Reshaping an antibody interface against HPr

The binder covers a largely helical surface of the phosphocarrier protein HPr from Clostridia, reaching across three helical segments and an adjoining loop. This surface mixes nonpolar patches with amide and charged side chains. The binder is an antibody Fv, made of a heavy and a light variable domain. All structures and binding changes described here are computed, not measured.

Target sequence: MIYKELVITNDDGLKAKAAASFVQVANQFDSQILIEFSNKKINAKSIMGLLSLGVKKGESIYVFANGSDEKDSVEALAELVENGFGE

Starting design: VH: EVQLLESGGGLVQPGGSLRLSCAASGFTFSDYDMAWVRQAPGKGLEWVSRITSELSFTHYADSVKGRFTISRDNSKNTLYLQMNSLRAEDTAVYYCAGSHLDEDWDSGGGTTKLKQHWGQGTLVTVSS VL: DIQMTQSPSSLSASVGDRVTITCRASQSIYRVLAWYQQKPGKAPKLLIYKASTLHTGVPSRFSGSGSGTEFSLTISGLQPDDFATYYCQQLLNEPYTFGQGTKVEIK

Structure prediction before any mutation:
């Protein structure tokens, strides 16, 4: 199991198209992936879960991954966030 | 039986408009992310646009952004592509495709499995 | 955009041969790659996703390998039904780009 803190820098936060992109990337990996924000943990592969967090620009999330591709999954999600969700 | 059936293709002049439809049956359309993929005669595949199953978020290739609009009507099991300001380079067979990443908890793994369906395409020709 | 480059552009092989098609990504796509088969006049058919997972109903003579930037599709024991053009596609980031295709001719 590994984890990483990611800072959300895009204007819309982790909502709308950004949340959809995050979920799409998370679903490409076999590892269990969880996001923690404000003492809530949710399945990163659930769009409804992700949207329920209400993460805004400038806020941080913790991404946890456990599985055979855990390093790749966290690295891919970190890259997506760093690239501003391709926006 | 799963089926995706595209319609609405035809001959149109540059600057014109067409609306493509893709009728779906045999699966739960509302669970699927839907996409348009095109193929110019004798050329390779080009991804055009995608609309998500949840909340209908849309994404476009740069070559069509601002001219094409993807939409869906889950009550009619139909995907649409509105194509405006058509250009000669938009000439292609347009395919409708649907994808769903299914979590399979029944096998005890929590793994995801891809289900994917394609239509047979509809030809759009943009020529003077 | 992530560019996908296939090689070779075309190949000829005999029934029973082992053929290998390669696909290179311009940046790491991890294992987020699909392979498709397309026959003339038909829609593409998904063969493999996540680089190496066979789609349901695909014959076991098809296999995929690779990660990062280099990927291969191998057909072991080529059959007449395998005459087609093959495409790779990355599904990591939009636009979900395809390779330019590899035509397999059986002779």
């Amino acid at each position: 199991m590994i984890y990483k803190e990611l800072v959300i820098t895009n204007d819309d936060g982790l909502k709308a198209k950004a949340a959809a992109s995050f979920v799409q990337v998370a679903n490409q990996f076999d590892s269990q992936i969880l996001i923690e924000f404000s003492n809530k943990k949710i399945n990163a592969k659930s769009i409804m879960g992700l949207l329920s967090l209400g993460v805004k620009k400038g806020e941080s999330i913790y991404v946890f991954a456990n599985g055979s591709d855990e390093k790749d999954s966290v690295e891919a999600l970190a890259e997506l966030v760093e690239n501003g969700f391709g926006e | 039986e799963v089926q995706l059936l595209e319609s609405g293709g035809g001959l149109v002049q540059p600057g014109g408009s067409l609306r493509l439809s893709c009728a779906a049956s045999g699966f739960t359309f509302s669970d699927y992310d839907m996409a348009w993929v095109r193929q110019a005669p004798g050329k390779g595949l080009e991804w055009v646009s995608r609309i998500t199953s949840e909340l209908s978020f849309t994404h476009y290739a740069d070559s069509v952004k601002g001219r094409f609009t993807i939409s869906r009507d889950n009550s009619k099991n139909t995907l649409y592509l509105q194509m405006n300001s058509l250009r000669a380079e938009d000439t292609a067979v347009y395919y409708c495709a649907g994808s769903h990443l299914d979590e399979d908890w029944d096998s005890g793994g929590g793994t995801t499995k891809l289900k994917q369906h394609w239509g047979q395409g509809t030809l759009v020709t943009v020529s003077s | 955009d992530i560019q996908m480059t296939q090689s070779p552009s075309s190949l000829s092989a005999s029934v029973g041969d082992r053929v290998t098609i390669t696909c290179r990504a311009s940046q790491s796509i991890y294992r987020v790659l699909a392979w498709y088969q397309q026959k003339p006049g038909k829609a593409p058919k998904l063969l493999i996703y996540k680089a190496s997972t066979l789609h349901t109903g695909v014959p076991s003579r098809f296999s995929g390998s690779g990660s990062g930037t280099e990927f291969s599709l191998t057909i072991s024991g080529l059959q007449p039904d395998d005459f087609a053009t093959y495409y790779c596609q990355q599904l990591l980031n939009e636009p979900y780009t395809f390779g330019q295709g590899t035509k397999v001719e059986i002779k």

Binder residues carry the prefix H: (heavy) or L: (light), and target residues have none. Numbering runs sequentially along each chain, without an antibody numbering scheme. At the start, CDR-H2 lies against Ala16, Lys17, Ala20 and Ile47, and CDR-H3 touches Asn27. The light chain covers Gln24, Val25 and Gln28 to Asp30, along with the helix bearing Asp72 and Glu79. Each variant is built on the best design so far and compared with it.

1. Scoring of H:T111S with L:Y96F places the pair above the starting design in predicted binding. In CDR-H3, H:Thr111 has no stable target contact, whereas the smaller serine grazes Asp30. In CDR-L3, phenylalanine keeps the tyrosine's packing on Gln24 but gives up its hydrogen bond, and nearby L:Val32 loses contact with Phe29. The ring apparently suffices without its hydroxyl, although neither substitution can be credited alone. Both are carried forward.

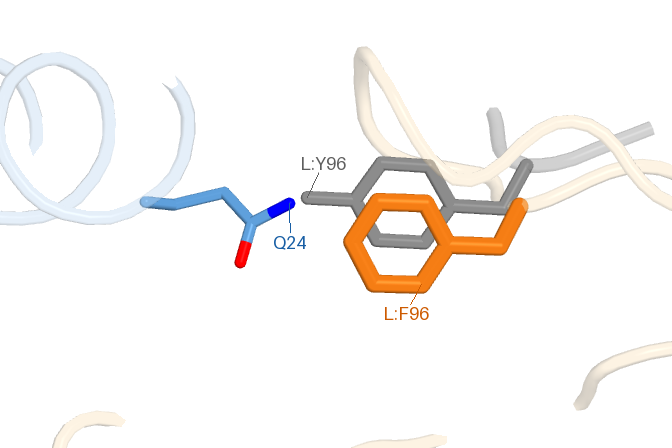
L:Y96F beside target Gln24, with the old side chain in gray, the new one in orange and target residues in blue. Here and below, any dashes link polar atoms that lie close in one sampled model; the text counts only contacts that most of the models share.

2. With H:E54L applied in CDR-H2, binding is presumably much reduced. Leucine rests against Ile47, as glutamate does, but the binder shifts on the target and H:Thr112 loses a hydrogen bond to Asp30. A more hydrophobic side chain might seem a natural partner for isoleucine, yet its branched shape or missing charge may unsettle the wider fit. H:Glu54 stays.

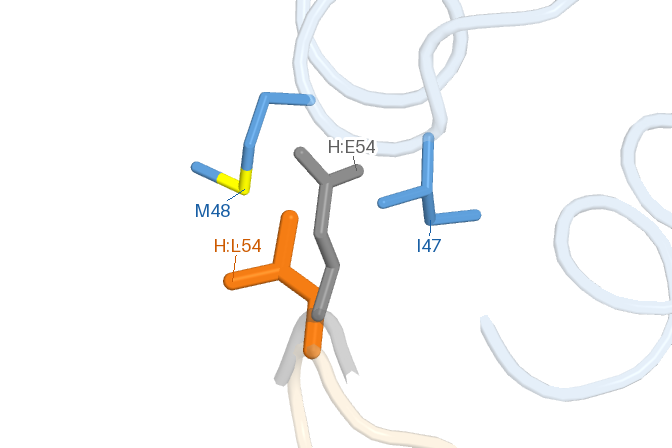
H:E54L with target Ile47 and Met48.

3. Should the binder carry H:G110P, its affinity is predicted to rise. The CDR-H3 glycine only brushes Asp30, while proline also comes lightly against Gln32 and Asn66. H:Ser111 now settles onto Asp30, and L:Val32 regains Phe29. Proline restricts backbone rotation, so it plausibly holds this long loop in a shape that suits the target. The substitution is kept.

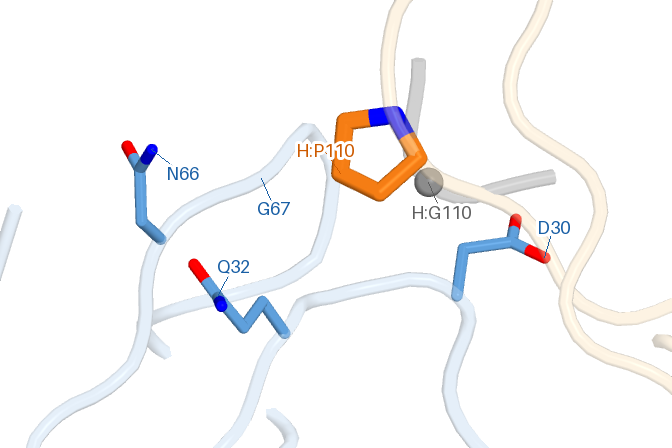
H:G110P with target Asp30, Gln32, Asn66 and Gly67.

4. Once H:H100I and H:T112V are made in CDR-H3, the predicted interaction is severely undermined. The variant cannot be placed reliably on the target, so its contacts are unknown. Beforehand, H:His100 has no lasting target contact, but H:Thr112 hydrogen bonds to Asp30 through both backbone and side chain. Valine resembles threonine in shape but lacks the hydroxyl, a likely cost, though the histidine could also matter by supporting the loop. Neither change is retained.

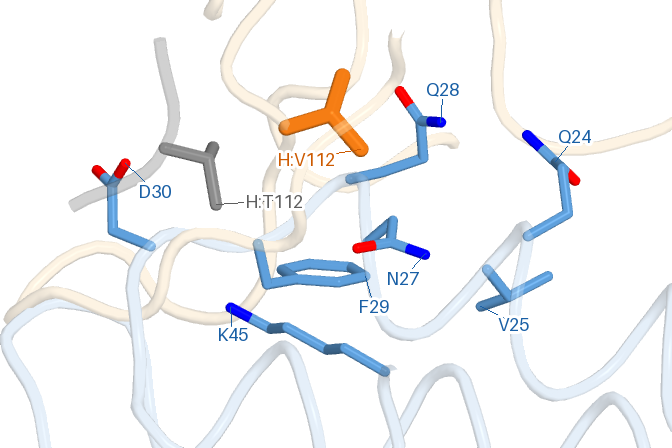
H:T112V, laid onto the earlier design's pose, with target Gln24, Val25, Asn27, Gln28, Phe29, Asp30 and Lys45.

5. Scoring of H:L101N puts its predicted binding above that of the best design so far. Leucine packs against Asn27, whereas asparagine makes only glancing contact with Asn27 and Gln28. Further along CDR-H3, H:Glu103 gains contact with Lys45. A polar residue may suit these two target amides better, or may let the loop seat itself more favorably. The asparagine is carried forward.

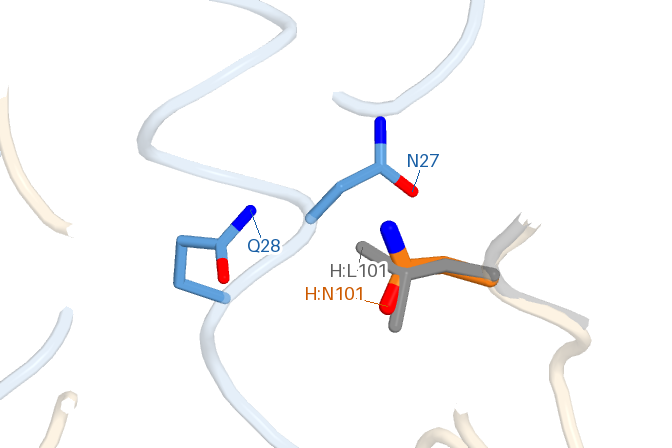
H:L101N with target Asn27 and Gln28.

6. With H:L55G applied, binding is expected to weaken. This CDR-H2 leucine lies on Ile47 and Met48, a nonpolar patch that glycine, having no side chain, leaves uncovered. Neighboring H:Glu54 also loses Ile47. The probable cost is lost hydrophobic burial, perhaps compounded by a looser loop. H:Leu55 remains.

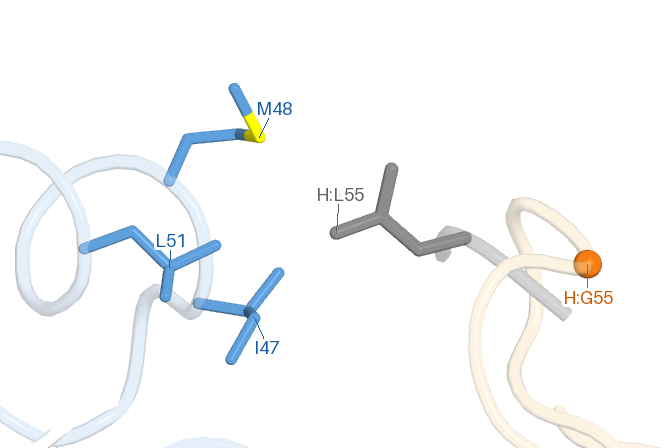
H:L55G with target Ile47, Met48 and Leu51.

7. Should the binder carry H:S111N, its predicted affinity falls. Serine sits closely against Asp30, but asparagine hardly reaches it. H:Glu103 loses its packing and salt bridge with Lys45, and H:Trp105 comes away from Gln32. Although both residues are polar, the larger one seems to disturb the seating of CDR-H3. Serine is retained.

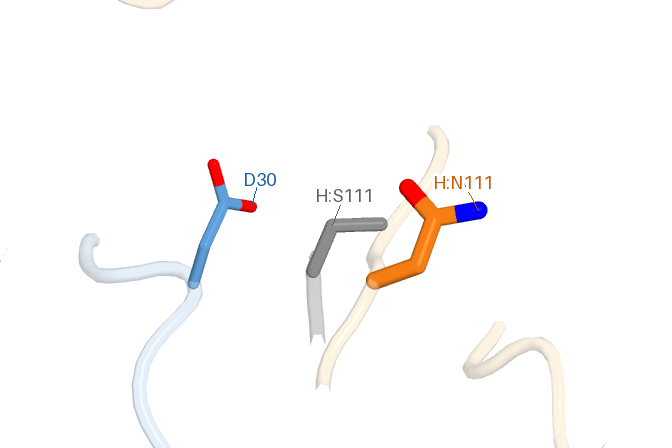
H:S111N beside target Asp30.

8. Once L:Y30W and L:N93D are made, the modelled interaction is weakened. In CDR-L1, L:Tyr30 lies against Phe29, Asp72, Glu75 and Ala76 and hydrogen bonds to Glu79. Tryptophan covers the same residues but lacks that bond. In CDR-L3, aspartate loses the asparagine's faint contacts with Val25 and Leu80. Either the missing bond or an added negative charge near an acidic helix could be responsible. Both substitutions are discarded.

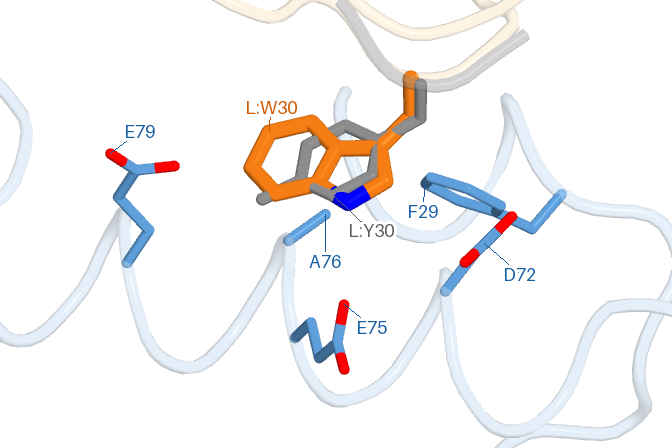
L:Y30W with target Phe29, Asp72, Glu75, Ala76 and Glu79.

9. Scoring of L:Y30L with L:V32R ranks the pair far below the best design so far in predicted binding. No trustworthy arrangement of the complex emerges. Leucine cannot offer the tyrosine's broad ring or its hydrogen bond to Glu79, and arginine puts a long, charged side chain where valine fits against Gln28 and Phe29. Either could disrupt the CDR-L1 contact, and neither is kept.

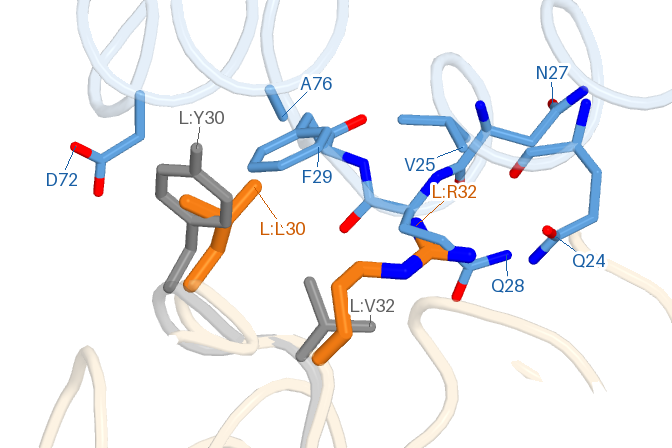
L:Y30L and L:V32R, laid onto the earlier design's pose, with target Gln24, Val25, Asn27, Gln28, Phe29, Asp72 and Ala76.

10. With L:L91D applied in CDR-L3, binding is presumably far weaker. The backbone hydrogen bond to Gln24 survives, so the direct contact does not explain the result. Elsewhere, H:Glu103 loses Lys45, and L:Lys50 no longer packs against Asp30. The leucine may support the surrounding loops in a way that a charged side chain cannot. L:Leu91 stays.

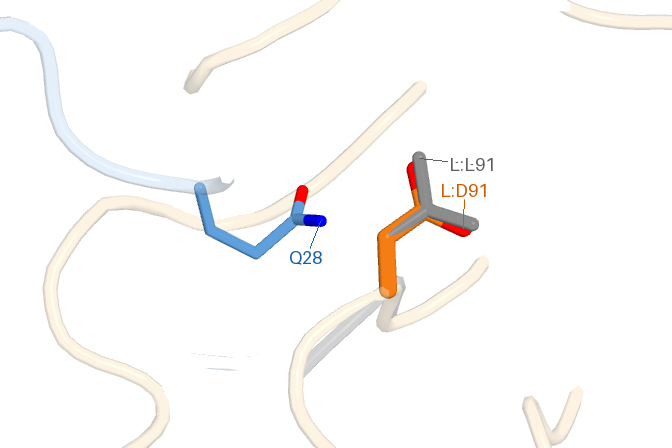
L:L91D near target Gln28.

11. Should the binder carry H:F57N, its affinity is expected to fall sharply. The CDR-H2 phenylalanine covers Ala16 and Ala20. Asparagine instead hydrogen bonds to the backbone of Ala16 and leans on Lys17, while the CDR-H3 contacts with Lys45 and Gln32 disappear. The new bond seems a poor exchange for nonpolar cover over the alanines, and the substitution is dropped.

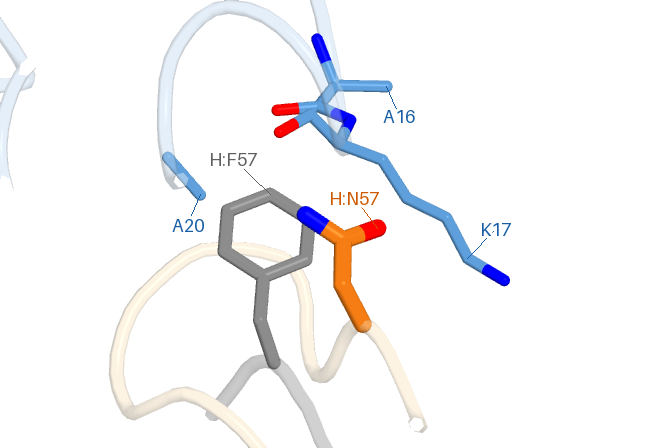
H:F57N with target Ala16, Lys17 and Ala20.

12. Once H:N101L and H:S111Y are made, the predicted interaction is greatly undermined. Leucine restores the packing on Asn27, but tyrosine only skims Asp30, and H:Glu103 and H:Trp105 lose Lys45 and Gln32. Variant 5 already shows leucine to be the less favored residue at H:101. The larger drop here suggests that tyrosine adds a penalty, consistent with a preference for a small residue at H:111. Both changes are set aside.

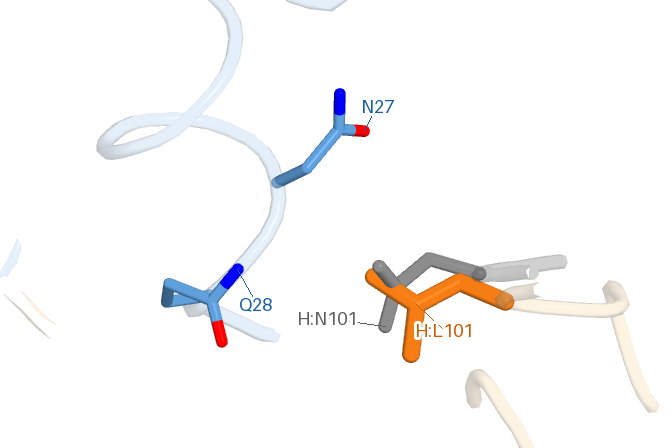
H:N101L with target Asn27 and Gln28.

13. Scoring of L:L92H places its predicted binding far below that of the best design so far. This CDR-L3 leucine only lightly touches Gln24 and Val25. Histidine packs against Gln28 and hydrogen bonds to it through both backbone and side chain, yet CDR-H3 loses its hold on Lys45 and Gln32. The local gain may come at the expense of the overall fit. L:Leu92 remains.

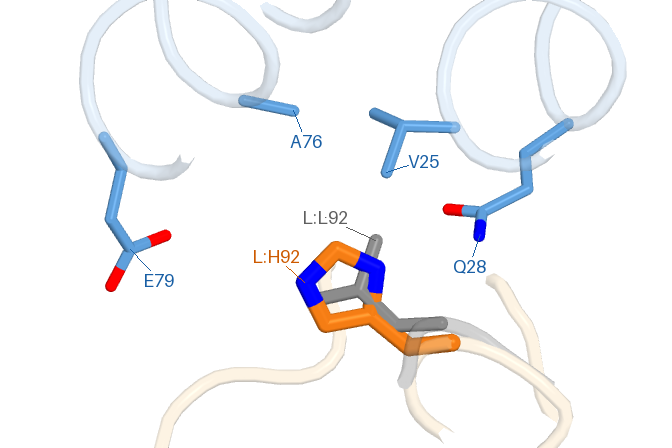
L:L92H with target Val25, Gln28, Ala76 and Glu79.

14. With H:T112K applied, binding is predicted to be reduced. Threonine hydrogen bonds to the backbone of Phe29 and, through its own backbone, to Asp30. Lysine loses these bonds and brings a positive charge close to Lys45. H:Glu103 also parts from Lys45, and L:Lys50 stops packing on Asp30. Lost bonds and charge repulsion are both likely contributors. Threonine is retained.

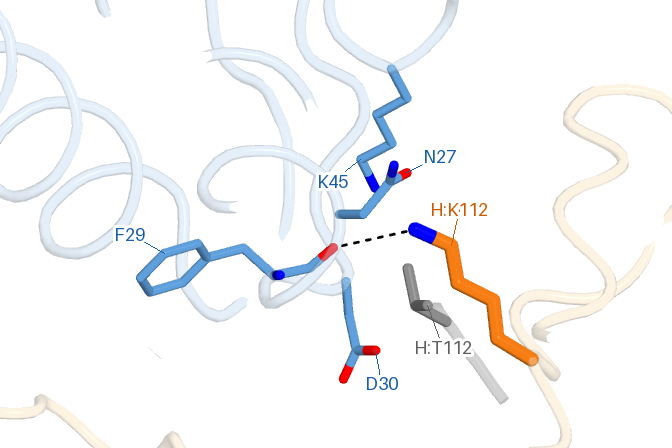
H:T112K with target Asn27, Phe29, Asp30 and Lys45.

15. Should the binder carry H:F57V and H:D104S, its predicted affinity rises. Valine keeps the contacts with Ala16 and Ala20 and adds Lys17, while H:Leu55 gains Leu51 and H:His59 gains Lys17. A smaller side chain that, unlike asparagine, remains nonpolar may let CDR-H2 sit closer. Neither aspartate nor serine at H:104 makes a persistent target contact, but an indirect effect on CDR-H3 cannot be excluded. Both substitutions are kept.

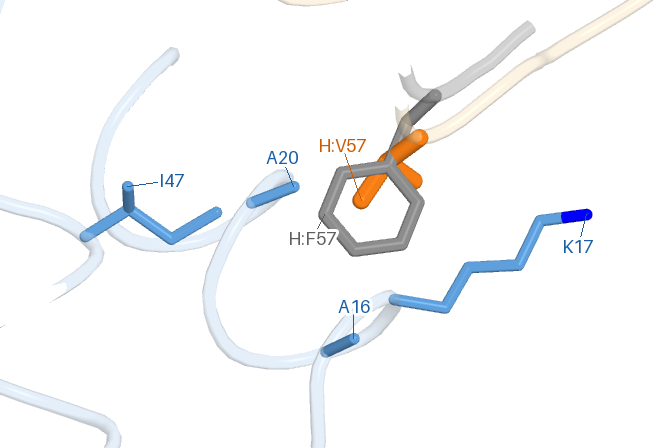
H:F57V with target Ala16, Lys17, Ala20 and Ile47.

Variant 15 is the best design overall, combining H:F57V, H:L101N, H:D104S, H:G110P, H:T111S and L:Y96F. It is predicted to bind far better than the starting design, and its interface is modelled with confidence.

Final design: VH: EVQLLESGGGLVQPGGSLRLSCAASGFTFSDYDMAWVRQAPGKGLEWVSRITSELSVTHYADSVKGRFTISRDNSKNTLYLQMNSLRAEDTAVYYCAGSHNDESWDSGGPSTKLKQHWGQGTLVTVSS VL: DIQMTQSPSSLSASVGDRVTITCRASQSIYRVLAWYQQKPGKAPKLLIYKASTLHTGVPSRFSGSGSGTEFSLTISGLQPDDFATYYCQQLLNEPFTFGQGTKVEIK

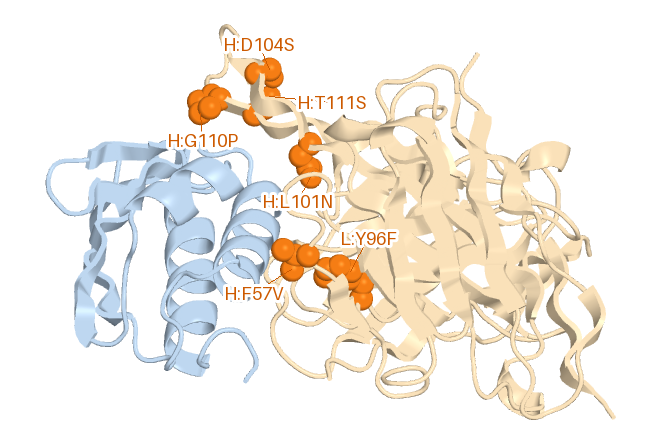
The final complex, with the target in pale blue, the binder in pale orange and side chains that differ from the start as orange spheres.

The predictions favor nonpolar cover from CDR-H2: leucine at H:55 over Ile47, Met48 and Leu51, and a residue such as valine at H:57 over Ala16 and Ala20, with glutamate retained at H:54. In CDR-H3 they favor asparagine at H:101 beside Asn27, proline at H:110, a small serine at H:111 against Asp30, and threonine at H:112 to hydrogen bond with Phe29, Asp30 and Lys45. H:Glu103 and H:Trp105 extend this contact to Asn43, Lys45 and Gln32. On the light chain, the favored designs keep L:Tyr30 bonded to Glu79, L:Val32 against Gln28 and Phe29, L:Lys50 paired with Asp30, leucines at L:91 and L:92, and an aromatic ring at L:96 on Gln24.

The predictions disfavor stripping nonpolar side chains from H:55 or H:57, adding bulk at H:111, placing positive charge near Lys45 and introducing aspartate at L:91. They also warn against a new local hydrogen bond when it comes with the loss of CDR-H3 contacts at Lys45 and Gln32.